Q: The target is a polyketide cyclase from Alphaproteobacteria: MTIKLPKAIEAYFEADRTGSPDAIAATFTENGAVKDKGKTHKGREAIHAWMADEAQQYSYTVEPFLITTENGKTQVTAHAAGDFPGSPIDLRFFFVLASDKVADWRSPYDTVS

The starting binder is a nanobody: EVQLVESGGGLVQPGGSLRLSCVGSGRFNRVNAVGWYRQAPGQEPEFLARITSSGRTDYADSVKGRFTISRDLAKSTVYLQMDYLKPEDTAVYYCNAEISRFSPDAWGQGTQVTVSS

Modelled complex:
């Protein structure tokens, strides 16, 4: 770990390192949401399913190295490396936090055309 | 490295059916999801259906019950069966691959579907 992160965000990346969909889902609030590729996965059951599909395809590491906060939204830039197309890459993830949990996680690829 | 080619579009009468195919190459079998979108002239692209690596399916409400997504992993192909077609289904249909949360999506070039008498 190379930077200091809010407790909720640190827990998220720690859970992600385990590769466990249950561990990742547990870092979110009960009604928390993942927004990825134009789709919303709301609640821990949906987040579990989302991560289970994501985790099966590639081996990777994600190392946060920059954090900024603006208007209550937190952006974390991380170095992602693995056997996925386009590796390695630096990506920006967007967090909204509540009660030491993640309320909203948004992918850098959460766009609609 | 993921490339997608759609086929199966054409002209069909209202009430008819079409099956679209999306044939992938490269790491097509190592993507998180494959899906379909459509875009009519002057409109925003519309999500229709997706099938994930584990086989879960999602459908837009506008097509639920009429469209069915399926896949054949041995043929690197994802299908969209479209039944009870209406004139408002007229659009260019695009295949989409969600490669990973660390990669941008891959898109096909599109296939035209026209529903008209």
């Amino acid at each position: 770990m190379t930077i200091k992160l809010p407790k909720a965000i640190e827990a998220y990346f720690e859970a992600d390192r385990t590769g466990s969909p249950d561990a990742i889902a547990a870092t979110f609030t009960e009604n928390g949401a993942v927004k990825d590729k134009g789709k919303t996965h709301k609640g821990r059951e949906a987040i579990h399913a989302w991560m289970a599909d994501e985790a099966q395809q590639y081996s990777y590491t994600v190392e946060p190295f920059l954090i900024t906060t603006e208007n209550g939204k937190t952006q974390v830039t991380a170095h992602a490396a693995g056997d996925f197309p386009g590796s390695p890459i630096d990506l920006r993830f967007f967090f909204v936090l509540a009660s030491d949990k993640v309320a909203d996680w948004r992918s850098p690829y959460d766009t609609v055309s | 490295e993921v490339q997608l080619v759609e086929s199966g579009g054409g002209l069909v009468q209202p009430g008819g059916s079409l099956r679209l195919s999306c044939v992938g190459s490269g790491r097509f079998n190592r993507v998180n999801a494959v899906g379909w979108y459509r875009q009519a002239p002057g409109q925003e692209p519309e999500f229709l259906a997706r099938i994930t690596s584990s086989g879960r399916t999602d459908y837009a409400d506008s097509v639920k019950g009429r469209f069915t997504i399926s896949r054949d992993l041995a043929k690197s192909t994802v299908y969209l069966q479209m039944d009870y077609l209406k004139p408002e289904d007229t659009a260019v249909y695009y295949c989409n691959a969600e490669i990973s949360r660390f990669s941008p999506d891959a898109w096909g070039q599109g296939t035209q579907v026209t529903v008209s008498s």

How does it sit?

A: All structures and binding effects here are predicted from computer models, not measured. Numbering runs sequentially along each chain, not by an antibody scheme. The binder's CDR3 loop reaches into a pocket, where Arg101 pairs with target Asp16 and Phe102 lies among hydrophobic side chains. CDR1 and CDR2 meet the target around Asp53, Glu54, Gln57 and Tyr58, while the framework touches target Lys39.

Q: Could Arg30Tyr with Arg56Tyr boost the binder's predicted affinity?

A: No, it likely reduces it. In CDR1, Arg30 hydrogen-bonds to target Gln57 and Tyr58 and forms a salt bridge with Asp83, whereas neutral tyrosine only grazes the surface. In CDR2, Tyr56 loses arginine's contact with target Ala49. The starting design remains the current lead.

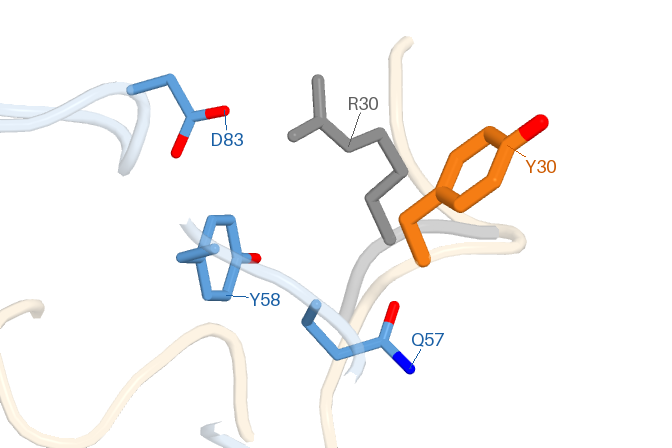
Arg30Tyr beside target Gln57, Tyr58 and Asp83, with the old side chain gray, the new one orange and the target blue. The close-ups each come from a single predicted structure, whose polar contacts are dashed; only those that persist from model to model count as bonds in the text.

Q: Does Asn32Arg with Ser54Leu sacrifice binding strength in the model?

A: No, predicted strength improves. In CDR1, Arg32 replaces a hydrogen bond to target Glu54 with salt bridges to Glu54 and Asp36. In CDR2, Leu54 gives up serine's side-chain bond to target Asp53 but keeps the backbone bond and rests against Ala52, Asp53 and Gln56. Charge pairing and added surface contact may both help. This variant becomes the current lead.

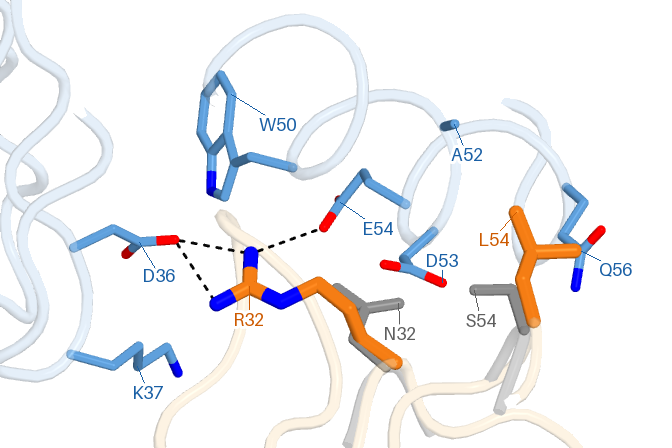
Asn32Arg and Ser54Leu with target Asp36, Ala52, Asp53, Glu54 and Gln56.

Q: Is the interaction expected to be reinforced by Arg30Ser with Ser103Gln?

A: No, it is likely undermined. Ser30 keeps only a backbone hydrogen bond to target Gln57, losing Tyr58 and Asp83. In CDR3, Gln103 still bonds to target Lys37 but loses serine's bond to the Pro85 backbone, perhaps because it is too long.

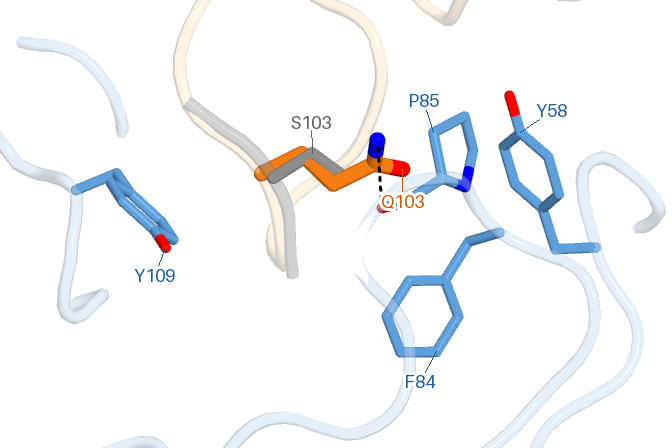
Ser103Gln near target Tyr58, Phe84, Pro85 and Tyr109.

Q: Do Thr52Val and Phe102Tyr strengthen predicted binding?

A: No, modelled binding gets far weaker. In CDR2, valine lacks the hydroxyl that bonds Thr52 to target Asp53. Tyr102 gains a hydrogen bond to target Asp16 but loses contact with Ala80 and the backbone bond to Tyr109. A hydroxyl may suit this greasy pocket poorly, though either swap could be responsible.

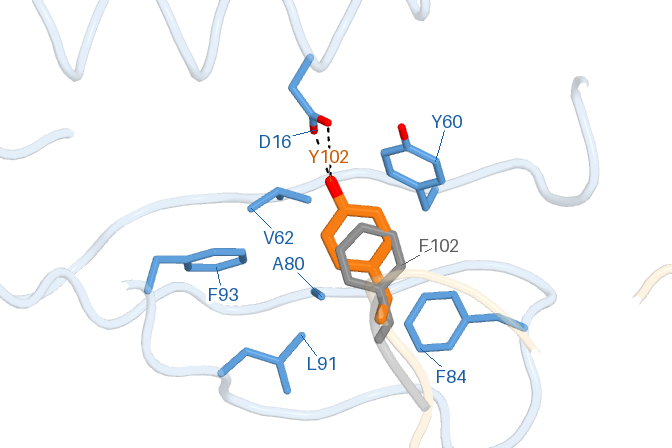
Phe102Tyr among target Asp16, Tyr60, Val62, Ala80, Phe84, Leu91 and Phe93.

Q: Could Ile99Leu with Ser100Thr raise the computed affinity?

A: No, it likely stays level. Both CDR3 swaps are conservative. Leu99 keeps target Pro85 but slips away from Tyr58, and Thr100 repeats serine's contacts with target Lys37 and Tyr58. Neither is carried forward.

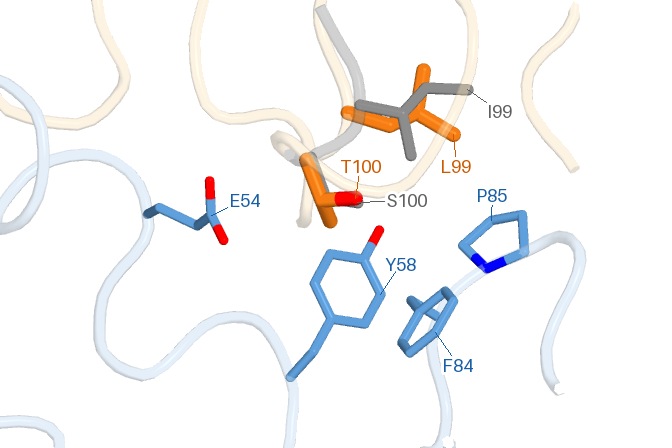
Ile99Leu and Ser100Thr near target Glu54, Tyr58, Phe84 and Pro85.

Q: Do Ser53Leu and Asp105Gly sacrifice predicted binding strength?

A: Yes, the model predicts a loss. The binder's Ser53 hydrogen-bonds to target Asp53 and Gln57, which leucine's side chain cannot do. Gly105 removes CDR3's aspartate and its salt bridge with target Lys37. New contacts elsewhere apparently fail to compensate.

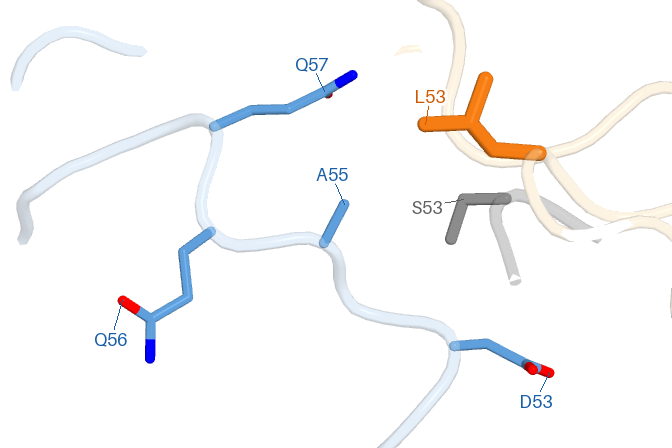
Ser53Leu beside target Asp53, Ala55, Gln56 and Gln57.

Q: Would Arg30Leu with Ser53Pro be expected to reinforce the interaction?

A: No, the pair is predicted to undermine it. Leu30 loses arginine's bonds to target Gln57, Tyr58 and Asp83, and Pro53 loses serine's bonds to target Asp53 and Gln57. Both merely brush the target, suggesting that these spots need hydrogen-bond donors.

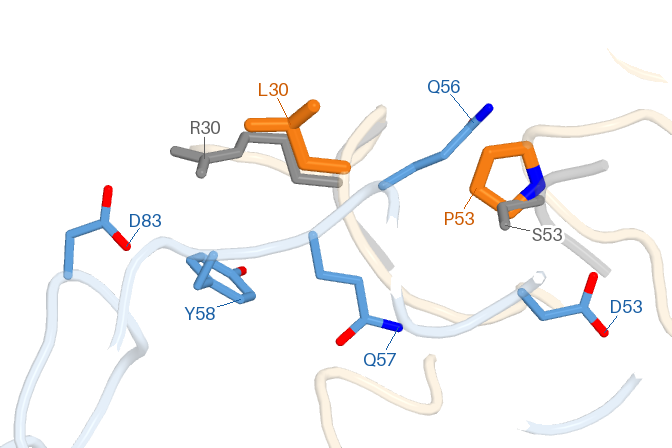
Arg30Leu and Ser53Pro with target Asp53, Gln56, Gln57, Tyr58 and Asp83.

Q: Does Thr52Lys with Pro104Asn strengthen binding in the model?

A: No, predicted binding gets weaker. Lys52 touches target Asp53 but loses threonine's hydrogen bond and forms no salt bridge. Asn104 keeps proline's contact with target Tyr109, though it may leave CDR3 less rigid.

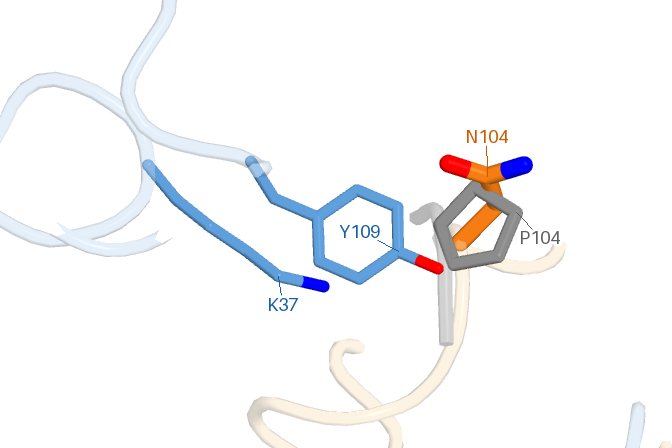
Pro104Asn near target Lys37 and Tyr109.

Q: Could Arg56Pro boost predicted affinity?

A: No, it likely lowers it. In the current lead, Arg56 lies against target Ala49 and forms a salt bridge with Asp53. Proline makes no lasting contact and may also strain CDR2. Made alone, this swap shows that the position matters in the model.

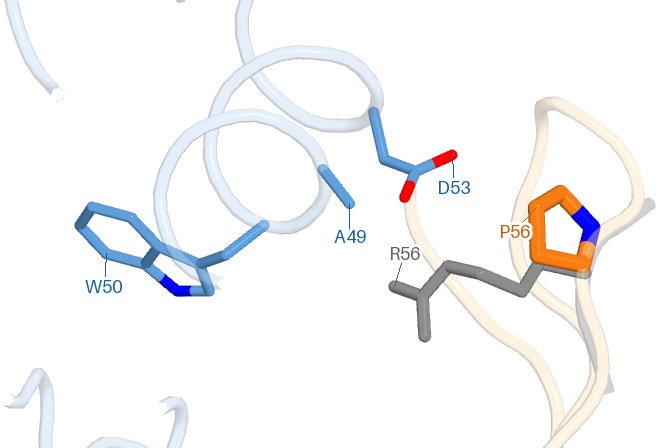
Arg56Pro near target Ala49, Trp50 and Asp53.

Q: Does Asn29Asp cost any computed binding strength?

A: No, predicted strength is preserved. Either residue at this CDR1 position only skims target Gln57, so the new charge probably has little to act on. The current lead stands.

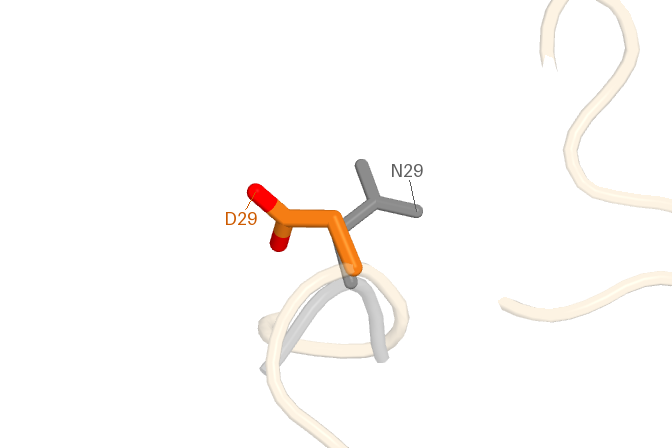
Asn29Asp, with no target residue close enough to be drawn.

Q: Is Ser53Asn predicted to reinforce the interaction?

A: No, it is likely left as is. Asparagine drops serine's bonds to target Gln57 and the Asp53 side chain, but it leans on Asp53 and still bonds to its backbone. That backbone bond may be the more important one. Serine stays.

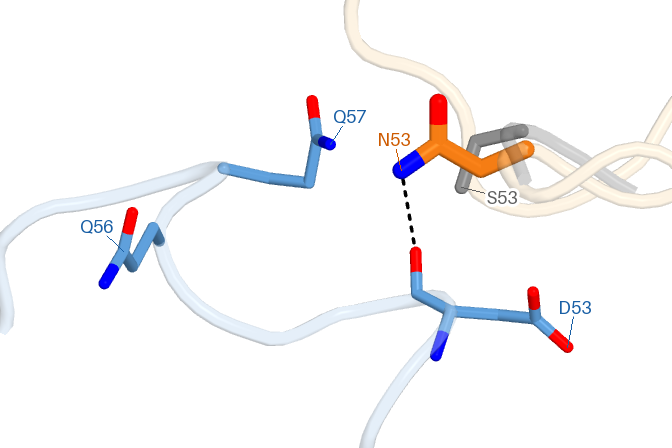
Ser53Asn beside target Asp53, Gln56 and Gln57.

Q: Do Leu54Asn and Pro104Phe strengthen modelled binding?

A: No, it is predicted to get far weaker. Asn54 trades leucine's broad contact with target Ala52, Asp53 and Gln56 for a hydrogen bond to the Ala52 backbone. Phe104 still touches target Tyr109, but the binder's Arg101 loses its salt bridge with target Glu54 and its contact with Trp105. The damage may therefore reach the pocket, though neither swap is isolated.

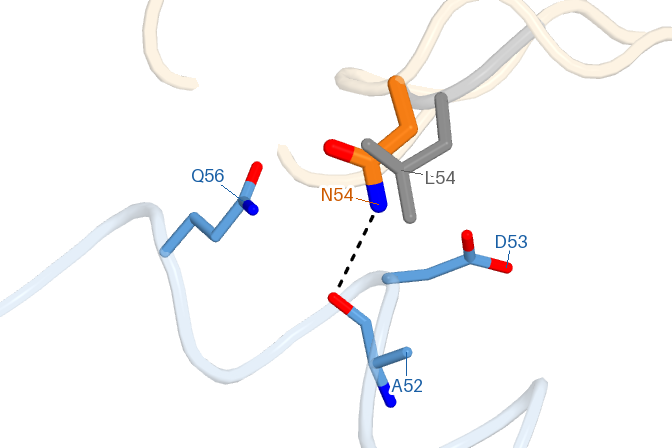
Leu54Asn with target Ala52, Asp53 and Gln56.

Q: Could Thr52Arg with Ser53Arg boost the expected affinity?

A: Yes, it likely does. Arg52 turns threonine's hydrogen bond with target Asp53 into a salt bridge, which lysine did not make, although the binder's Arg56 loses its own bridge there. Arg53 bonds to the backbone of target Ala52 and Asp53 and lies along Gln57. Arginine's reach and broad, hydrogen-donating tip plausibly suit this acidic helix. The pair is carried into the current lead.

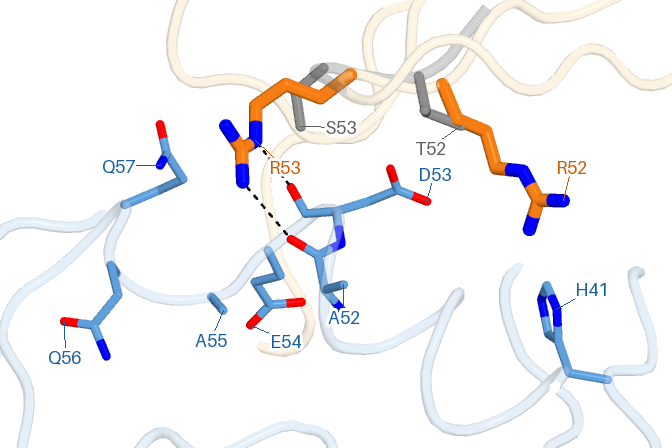
Thr52Arg and Ser53Arg with target Ala52, Asp53, Glu54 and Gln57.

Q: Does Ser100Asn sacrifice predicted strength?

A: No, computed strength improves. In the current lead, Ser100 touches target Glu54 and Tyr58 but has lost its backbone hydrogen bond to Lys37. Asn100 regains that bond and keeps Glu54 while leaving Tyr58, so it may seat the loop better. The swap joins the current lead.

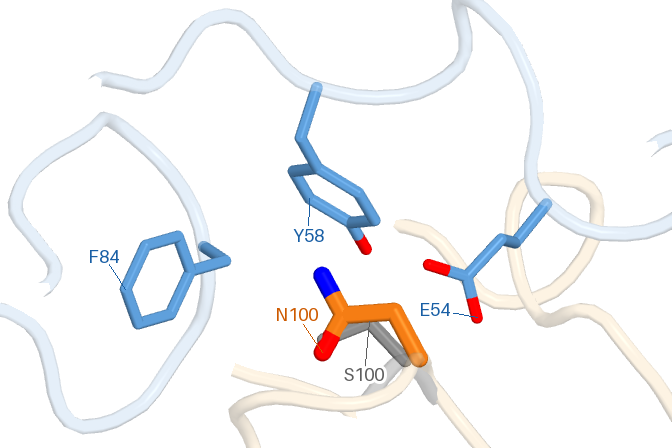
Ser100Asn near target Glu54, Tyr58 and Phe84.

Q: Is the modelled interaction reinforced by Ser103Thr?

A: No, it is likely unchanged. Threonine keeps serine's bonds to target Lys37 and the Pro85 backbone, and its extra contact with Pro85 brings no clear gain. A small hydroxyl side chain seems sufficient, and serine is retained.

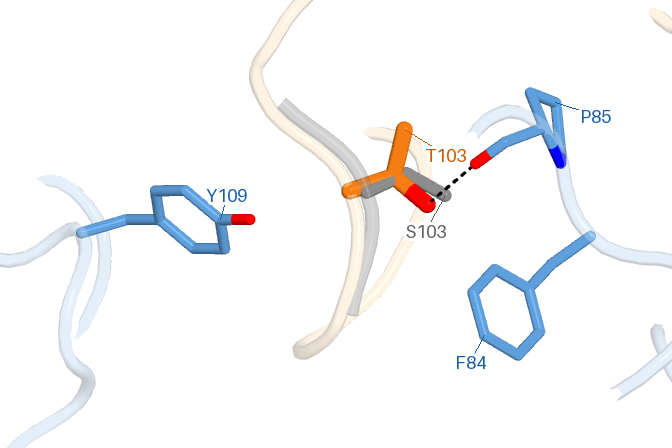
Ser103Thr beside target Phe84, Pro85 and Tyr109.

Q: Does Arg50Met with Arg53Gly strengthen predicted binding?

A: No, modelled binding gets far weaker. In CDR2, Met50 keeps the contact with target Lys39 and removes a like-charge pairing, which might ordinarily help. But Gly53 loses arginine's bonds to the backbone of target Ala52 and Asp53 and hardly reaches Gln57. That looks the likelier cause, though the swaps come together.

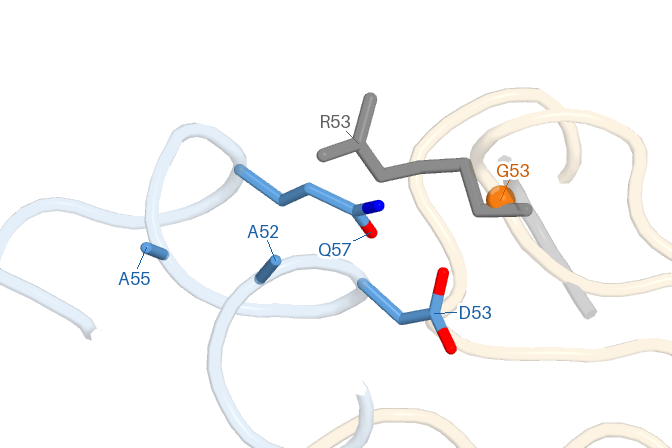
Arg53Gly with target Ala52, Asp53, Ala55 and Gln57.

Q: Which design is best overall?

A: The one carrying Asn32Arg, Thr52Arg, Ser53Arg, Ser54Leu and Ser100Asn is predicted to bind far better than the start, with a confidently modelled interface.

Its sequence is: EVQLVESGGGLVQPGGSLRLSCVGSGRFNRVRAVGWYRQAPGQEPEFLARIRRLGRTDYADSVKGRFTISRDLAKSTVYLQMDYLKPEDTAVYYCNAEINRFSPDAWGQGTQVTVSS

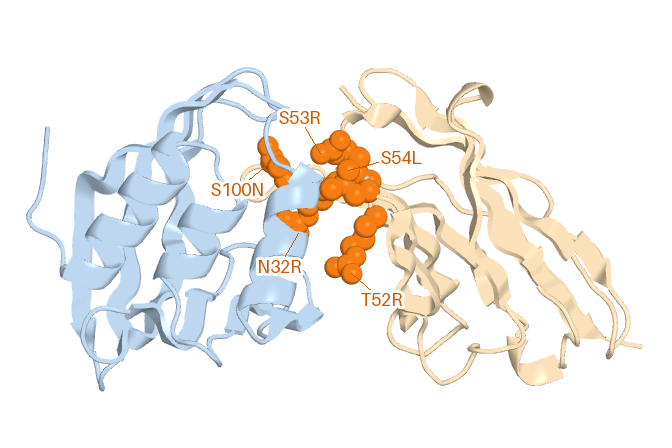
The final complex, with the target pale blue, the binder pale orange and side chains that differ from the start as orange spheres.

Q: What does this target want from a binder?

A: The predictions favor a pocket filled by the binder's Phe102, against target Tyr60, Val62, Phe84, Leu91 and Phe93, and by Arg101, paired with target Asp16 and Glu54. Around it, they favor arginines at binder positions 32, 52 and 53, facing target Asp36, Asp53, Glu54 and nearby backbone oxygens, with Arg30 and Arg56 retained and leucine at 54 covering the helix.

Asparagine at 100, serine or threonine at 103 and proline at 104 suit CDR3. The binder's Glu98 and Asp105 complement target Lys39 and Lys37, so positive charge is not wanted everywhere.

The predictions discourage proline at 56 and, on the evidence of paired swaps only, replacing Arg30, Leu54, Pro104 or Asp105, adding a hydroxyl to Phe102, or putting glutamine at 103. They likewise disfavor side chains at 52 and 53 that leave target Asp53 without a polar bond from those positions.